The target is a bacterial Peptidase M15A C-terminal domain-containing protein.

Target sequence: MGDLSKNFNRSEFACKGKNCCGHSAAIHPDLVDALQALRDHIGKPLSITSGFRCNRHNKAVGGAEQSFHTLGMAADVSCPAGVSPEELAVIAEEIPLFCEGGIGVYASWVHLDVRQSGKARWRS

Starting minibinder sequence: GQQQQQAQDELAQALANAPSLEERLKYLIDFFEKQGETETANKFKEALKSPESYAKAGIVFSDLIKDPRTPEWMKELLKNVLAKFGP

Predicted starting complex, target first:
Amino acid sequence: MGDLSKNFNRSEFACKGKNCCGHSAAIHPDLVDALQALRDHIGKPLSITSGFRCNRHNKAVGGAEQSFHTLGMAADVSCPAGVSPEELAVIAEEIPLFCEGGIGVYASWVHLDVRQSGKARWRS
Amino acid sequence: GQQQQQAQDELAQALANAPSLEERLKYLIDFFEKQGETETANKFKEALKSPESYAKAGIVFSDLIKDPRTPEWMKELLKNVLAKFGP
């Protein structure tokens, strides 16, 4: 049992920047709920490769100046064994908060966010 | 009415000229204070006092948009501000 949900700890969302915010993990509870539902749906662990990004770190990694990661509302998720990024995105569509949010498919991971500004879909 | 729409139009113009989220939040705070929405303005002011201010502002946006007591014009305004965010 994790400290944010059954399978997620706050530390998994911490900013990965060096000499910036001290690994702050300011993460929106809706994102955690949606990720827990996705994890339950897949039945396999999800690896969070990027969660919260403070402004300094977000700039350093080339994130958008106004990134949902800086609001604690986005996570980049590595695909579980046997699940492609395309398959992970299809499953995420079944989770209401991600269905109405942002889903971006990358070569080996998926960006997921709980934006309330309208559905967004992209590939890179 | 006309006064409400004019105030919203002036805010939209200010937001279009704002170069950062911090300036956008300051314009929102000023707007809400002028509309008599002191409680809403204070929520954003408290968010700005934190080193994690953008993440705290994200929670304020979300809570207001989800709350059925939030007027529809306010929800639409806040969604338009969030529409500028990306990956």

Every structure and every verdict on binding here is a computed prediction, not a measurement.

## Trial 1: G58T

The binder's G58, in helix 4, only grazes the target's H28, L71 and M73. What does adding a side chain with G58T do? Predicted binding is about the same, so the starting design stays. Threonine rests against all three residues, which suggests there is room here but little reward for filling it.

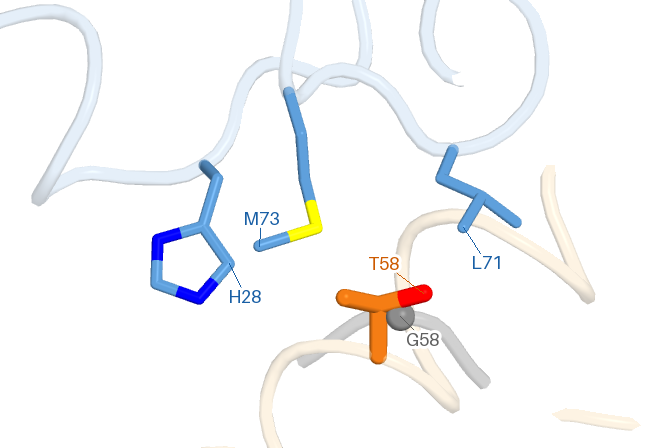
G58T, with the old residue in gray, the new side chain in orange and the target's H28, L71 and M73 in blue. Each close-up shows one of several predicted models, with close polar atoms joined by dashes; the description keeps to bonds found in a majority of the models.

## Trial 2: A83M

In the binder's helix 5, A83 brushes the target's S117. Does the longer reach of A83M matter? The mutation is predicted to be neutral and is not kept. Methionine makes the same faint contact, probably because this position lies at the rim of the interface.

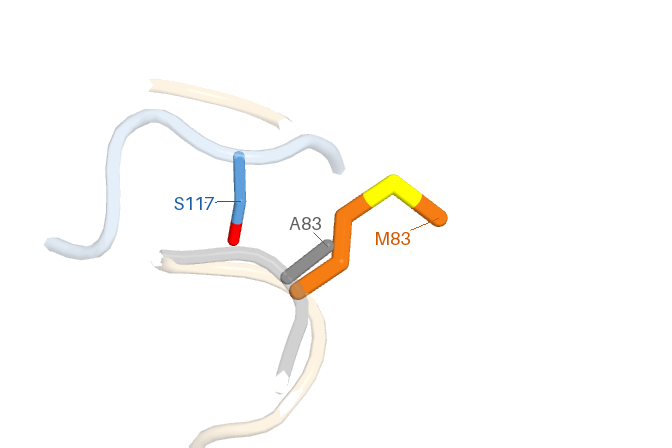
A83M beside the target's S117.

## Trial 3: L82R

Next door, the binder's L82 lightly touches the target's F68, L71 and S117. How does the positive charge of L82R fare? Predicted binding is far weaker, and leucine stays. The binder can no longer be placed reliably, perhaps because a charge is costly to bury beside the nonpolar F68 and L71.

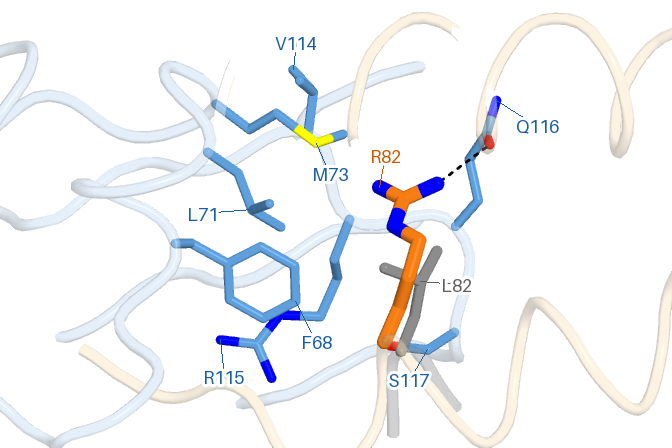
L82R with target residues including F68, L71, M73 and R115.

## Trial 4: P87I

The binder ends in P87, which lies against the target's W122 and makes a backbone hydrogen bond to its S67. Can P87I do the same job? It is predicted to be severely damaging and is dropped. No dependable bound arrangement emerges. Proline's rigid ring may both shape the tail and suit the flat face of tryptophan.

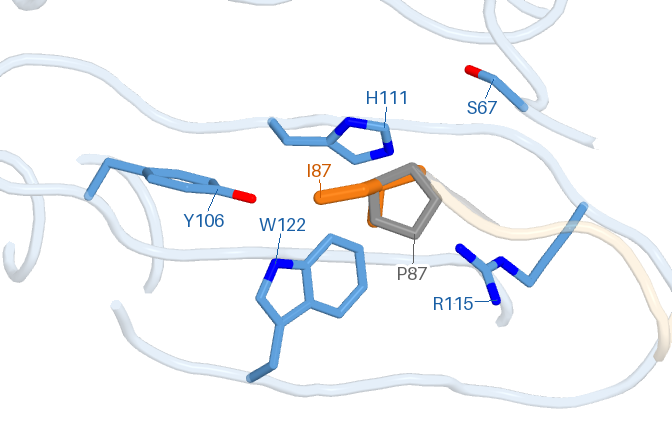
P87I with target residues including S67, Y106 and W122.

## Trial 5: F85A

In the same binder tail, F85 contacts the target's Q66, S67, F68 and L71. What happens when F85A removes the ring? The loss is predicted to be tolerated, though it is not carried forward. Alanine still meets Q66 and F68, and new backbone hydrogen bonds, from binder L21 to target E65 and binder V81 to target Q66, may compensate.

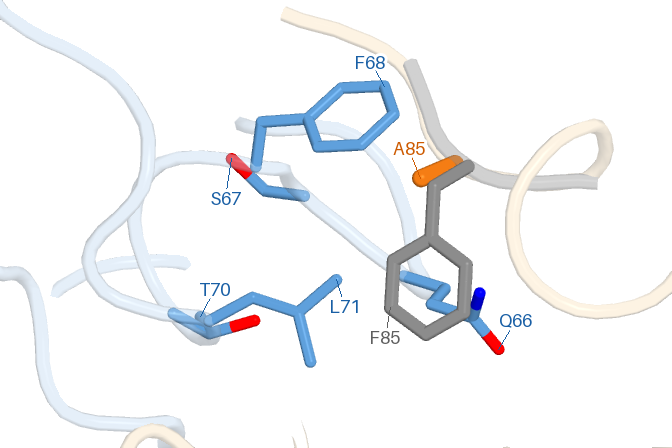
F85A with the target's Q66, S67, F68, T70 and L71.

## Trial 6: K66D

The binder's K66, in helix 4, forms a salt bridge with the target's D30. What follows when K66D reverses the charge? Predicted binding becomes much weaker, so the mutation is discarded. The modelled complex is uncertain, but the likely cause is that an attraction has become a repulsion between two carboxylates.

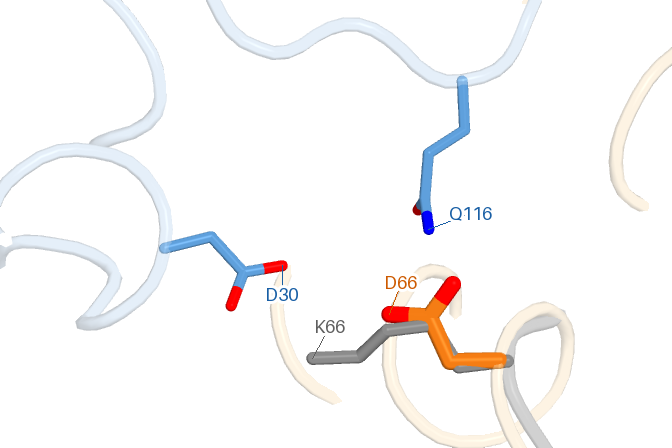
K66D laid onto the earlier design's pose, with the target's D30 and Q116.

## Trial 7: G58D

Consider the binder's G58 again, just within reach of the target's H28, L71 and M73. Will G58D behave as threonine does? It is predicted to be highly deleterious and is rejected, with the binder's placement left unclear. Since the similarly sized threonine fits, the trouble is probably a charge shielded from water beside leucine and methionine.

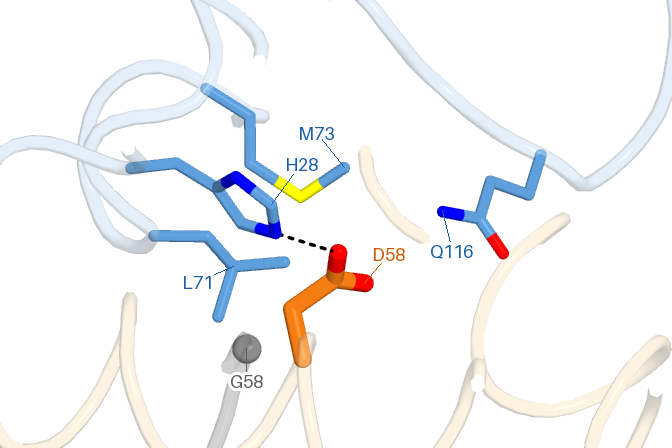
G58D with the target's H28, L71, M73 and Q116.

## Trial 8: G86F

The backbone of the binder's G86 hydrogen bonds to the backbone of the target's Q66 and F68. What does G86F bring? Predicted binding is far weaker, and glycine remains. No trustworthy binding mode is found. Glycine may allow a close approach or a backbone angle that phenylalanine cannot match.

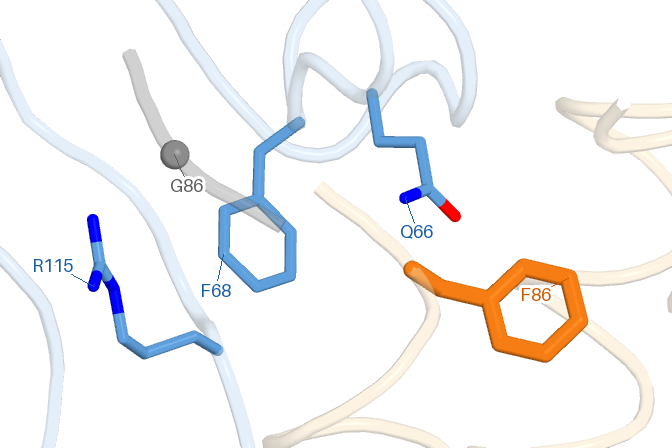
G86F laid onto the earlier design's pose, with the target's Q66, F68 and R115.

## Trial 9: S62L

In helix 4, the binder's S62 sits against the target's H28 and hydrogen bonds to both it and Q116. What if S62L makes this side chain nonpolar? The swap is predicted to be neutral and is set aside. Leucine contacts the target's H28, M73 and Q116, while binder D63 gains a hydrogen bond to H28 and binder L82 settles against target F68 and M73. These gains plausibly offset serine's lost bonds.

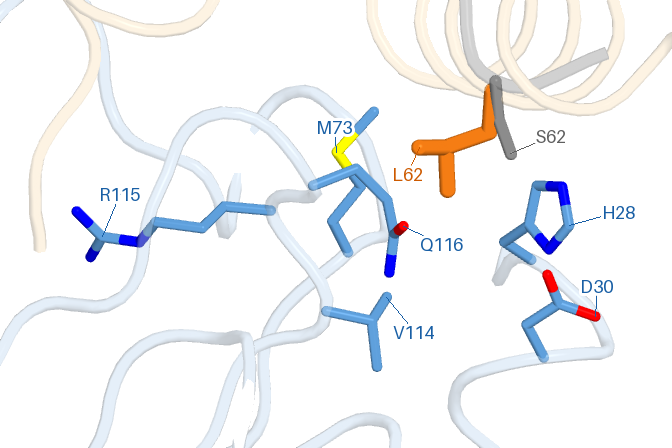
S62L with target residues including H28, M73 and Q116.

## Trial 10: K66R

Return to the salt bridge between binder K66 and target D30. Does K66R, which keeps the charge, make a difference? Predicted binding is stronger, and this becomes the best design so far. The bridge persists, while binder S62 loses its snug fit against target H28. Arginine's broad guanidinium group may pair better with the carboxylate, though the contacts alone do not show why.

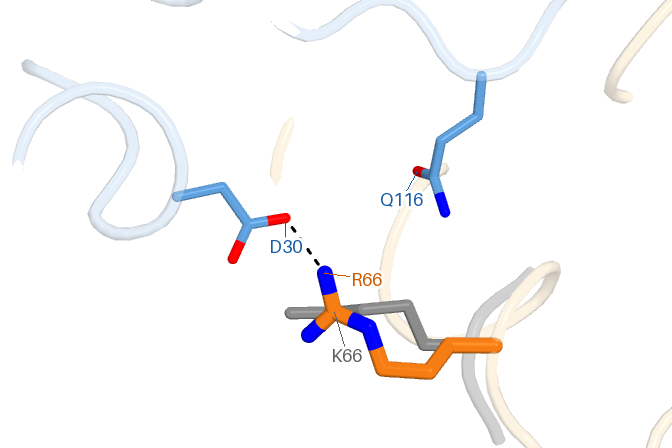
K66R with the target's D30 and Q116.

## Trial 11: A83S

With R66 in place, the binder's A83 still only skims the target's S117. What does the hydroxyl of A83S add? Predicted binding is essentially unchanged, and alanine stays. Serine's contact is just as slight, with no hydrogen bond to the target appearing.

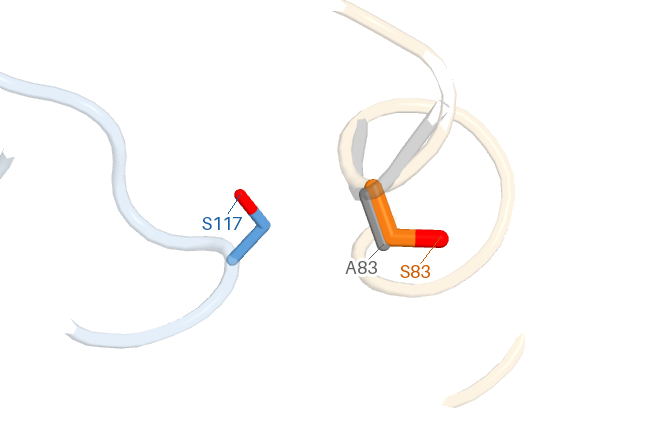
A83S beside the target's S117.

## Trial 12: A55V

The binder's A55, in helix 4, nestles against the target's A26 and F52. How does this spot take the two extra methyl groups of A55V? The mutation is predicted to be highly advantageous and joins K66R in the best design so far.

Valine keeps both contacts and also reaches the target's I27 and L71. Further along the helix, binder G58 and S62 gain backbone hydrogen bonds to target H28 and Q116, respectively. The branched side chain likely fills a hydrophobic hollow that alanine leaves partly empty, seating the helix more closely.

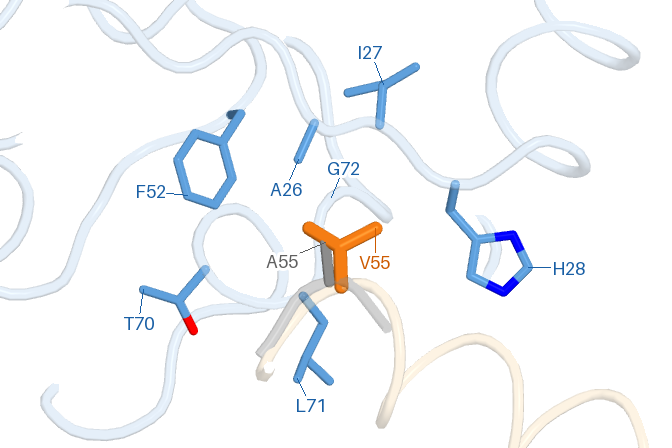
A55V with target residues including A26, I27, F52 and L71.

## Trial 13: A83S with V55

The binder now carries V55, and its A83 remains at the fringe of the target's S117. Does A83S act differently in this setting? Once more it is predicted to be neutral and is left out. The contact stays marginal, as expected of a rim position.

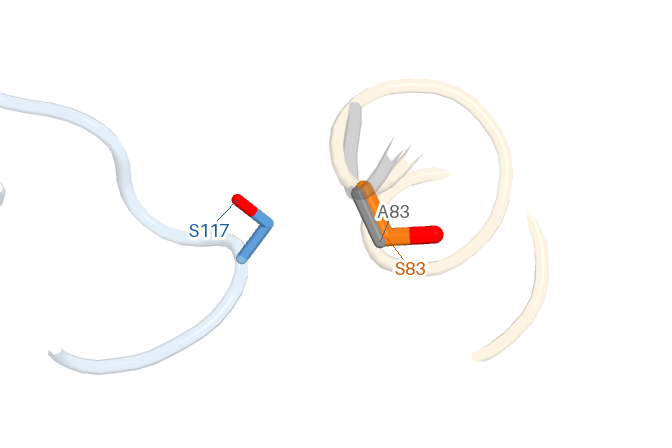
A83S and the target's S117.

## Trial 14: L82M

The binder's L82 has only glancing contact with the target's F68, L71 and S117. What comes of the flexible, uncharged side chain of L82M? It is predicted to be tolerated, with no real gain, so leucine is retained. Methionine lies against the target's F68, M73, R115, Q116 and S117. Compared with arginine, it suggests that staying nonpolar matters more here than touching more residues.

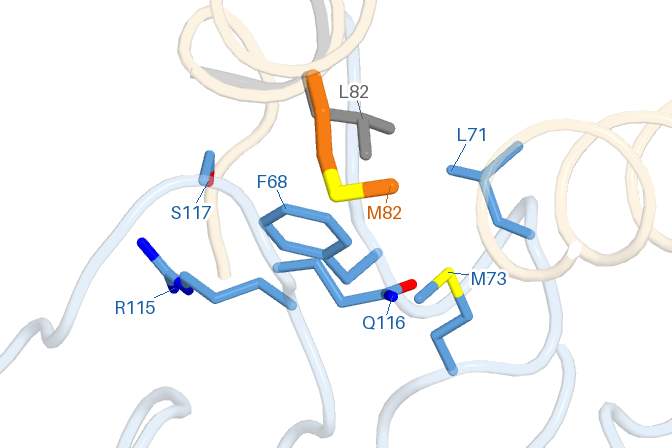
L82M with the target's F68, L71, M73, R115, Q116 and S117.

## Trial 15: G86F with V55 and R66

The binder's G86 still pairs with the target's backbone at Q66 and F68. How does G86F fare now that helix 4 has changed? Predicted binding is again much weaker, and the mutation is dropped. Phenylalanine contacts the target's Q66, F68 and L71, but the backbone pairing disappears. Binder R24 also lets go of Q66, and binder S62 loses its backbone bond to target Q116. The added nonpolar contact apparently cannot repay these losses.

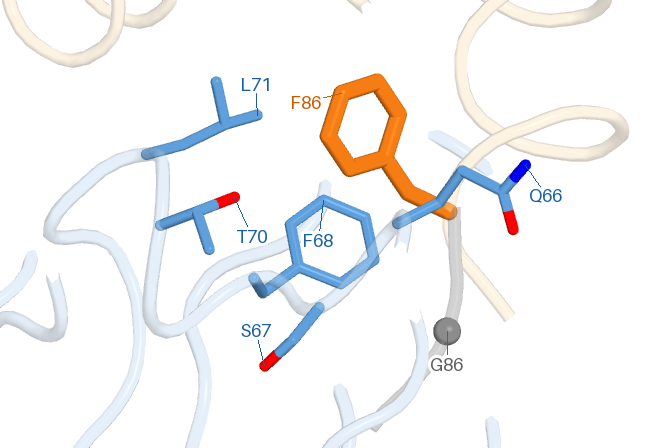
G86F, with the old binder laid onto the new pose, near target residues including Q66, F68 and L71.

## Trial 16: G58A

In the best design so far, binder G58 makes a backbone hydrogen bond to target H28. What does the single methyl of G58A change? Predicted binding holds level, and glycine is kept. Alanine trades that bond for contact with the target's L71 and M73. Binder Y54 shifts from target N55 to L71, binder E52 bonds to target S24, and binder R24 eases away from target Q66. Gains and losses seem to cancel.

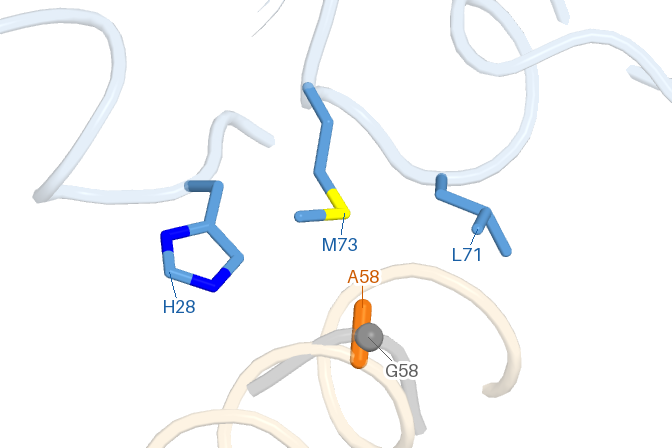
G58A with the target's H28, L71 and M73.

## Trial 17: S62Q

The binder's S62 hydrogen bonds to the target's H28 and Q116. What can the longer polar side chain of S62Q achieve? The mutation is predicted to be neutral and is not adopted. Glutamine contacts the target's H28, M73 and Q116 and bonds to D30, Q116 and the V114 backbone, while binder K79 meets target S117. The cost of ordering a flexible side chain and stripping its water may absorb the gain.

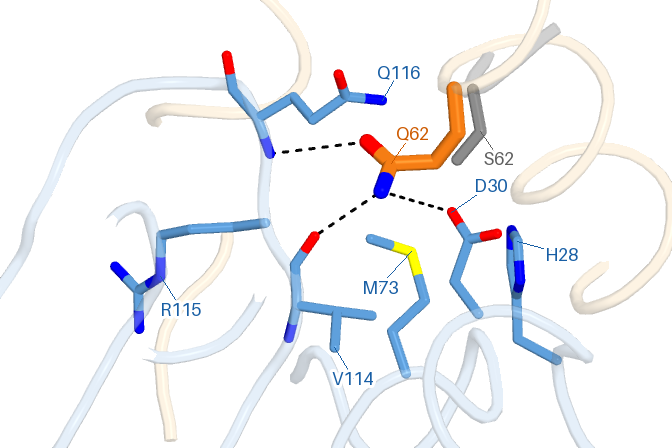
S62Q with target residues including H28, D30, V114 and Q116.

## Trial 18: E37D

The binder's E37 sits in a loop and has no lasting contact with the target. Does shortening it with E37D register? The mutation is predicted to be beneficial and is kept. Aspartate makes no persistent contact either, while binder R24 rests less closely on target Q66 and binder S62 loses its backbone bond to target Q116. The contacts do not explain the improvement.

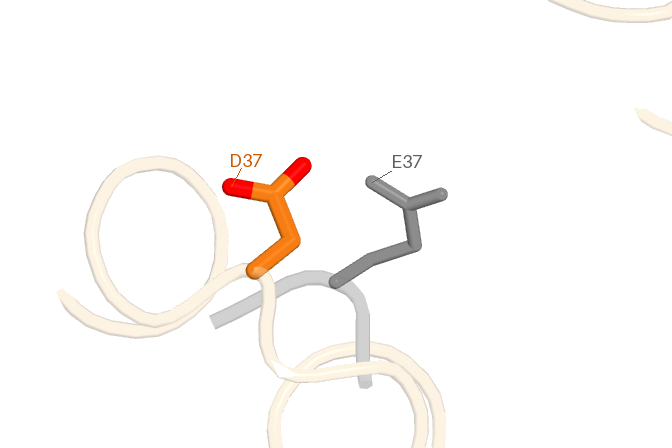
E37D, with the old binder laid onto the new pose and no target residue near enough to draw.

## What the target wants

The best design overall carries E37D, A55V and K66R. Its predicted binding is far stronger than the starting design's, and its interface is modelled with confidence.

Final sequence: GQQQQQAQDELAQALANAPSLEERLKYLIDFFEKQGDTETANKFKEALKSPESYVKAGIVFSDLIRDPRTPEWMKELLKNVLAKFGP

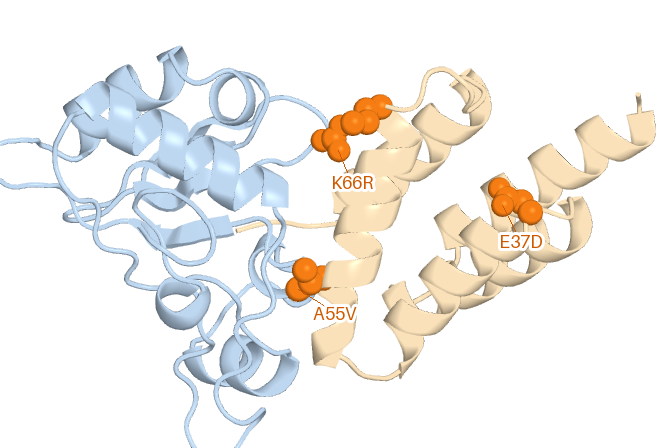
The final complex, with the target pale blue, the binder pale orange and the side chains from E37D, A55V and K66R as orange spheres.

The predictions favor a binder that holds on through helix 4 and its tail. On the helix, they favor a branched nonpolar valine at 55, against the target's A26, I27, F52 and L71, and a positive charge at 66, preferably arginine, facing target D30. Between these, binder I59 meets target H28 and P29, position 58 accepts small uncharged residues, and position 62 accepts serine, leucine or glutamine.

In the binder's tail, the predictions favor G86 for backbone pairing with target Q66 and F68, and P87 against target W122, whereas the ring of binder F85 appears dispensable. Binder position 82 suits leucine or methionine, 83 is indifferent to the residues tried, and aspartate is preferred at 37 for unclear reasons. The changes to avoid, as predicted, are a negative charge at 58 or 66, arginine at 82, a bulky ring at 86 and isoleucine in place of the terminal proline.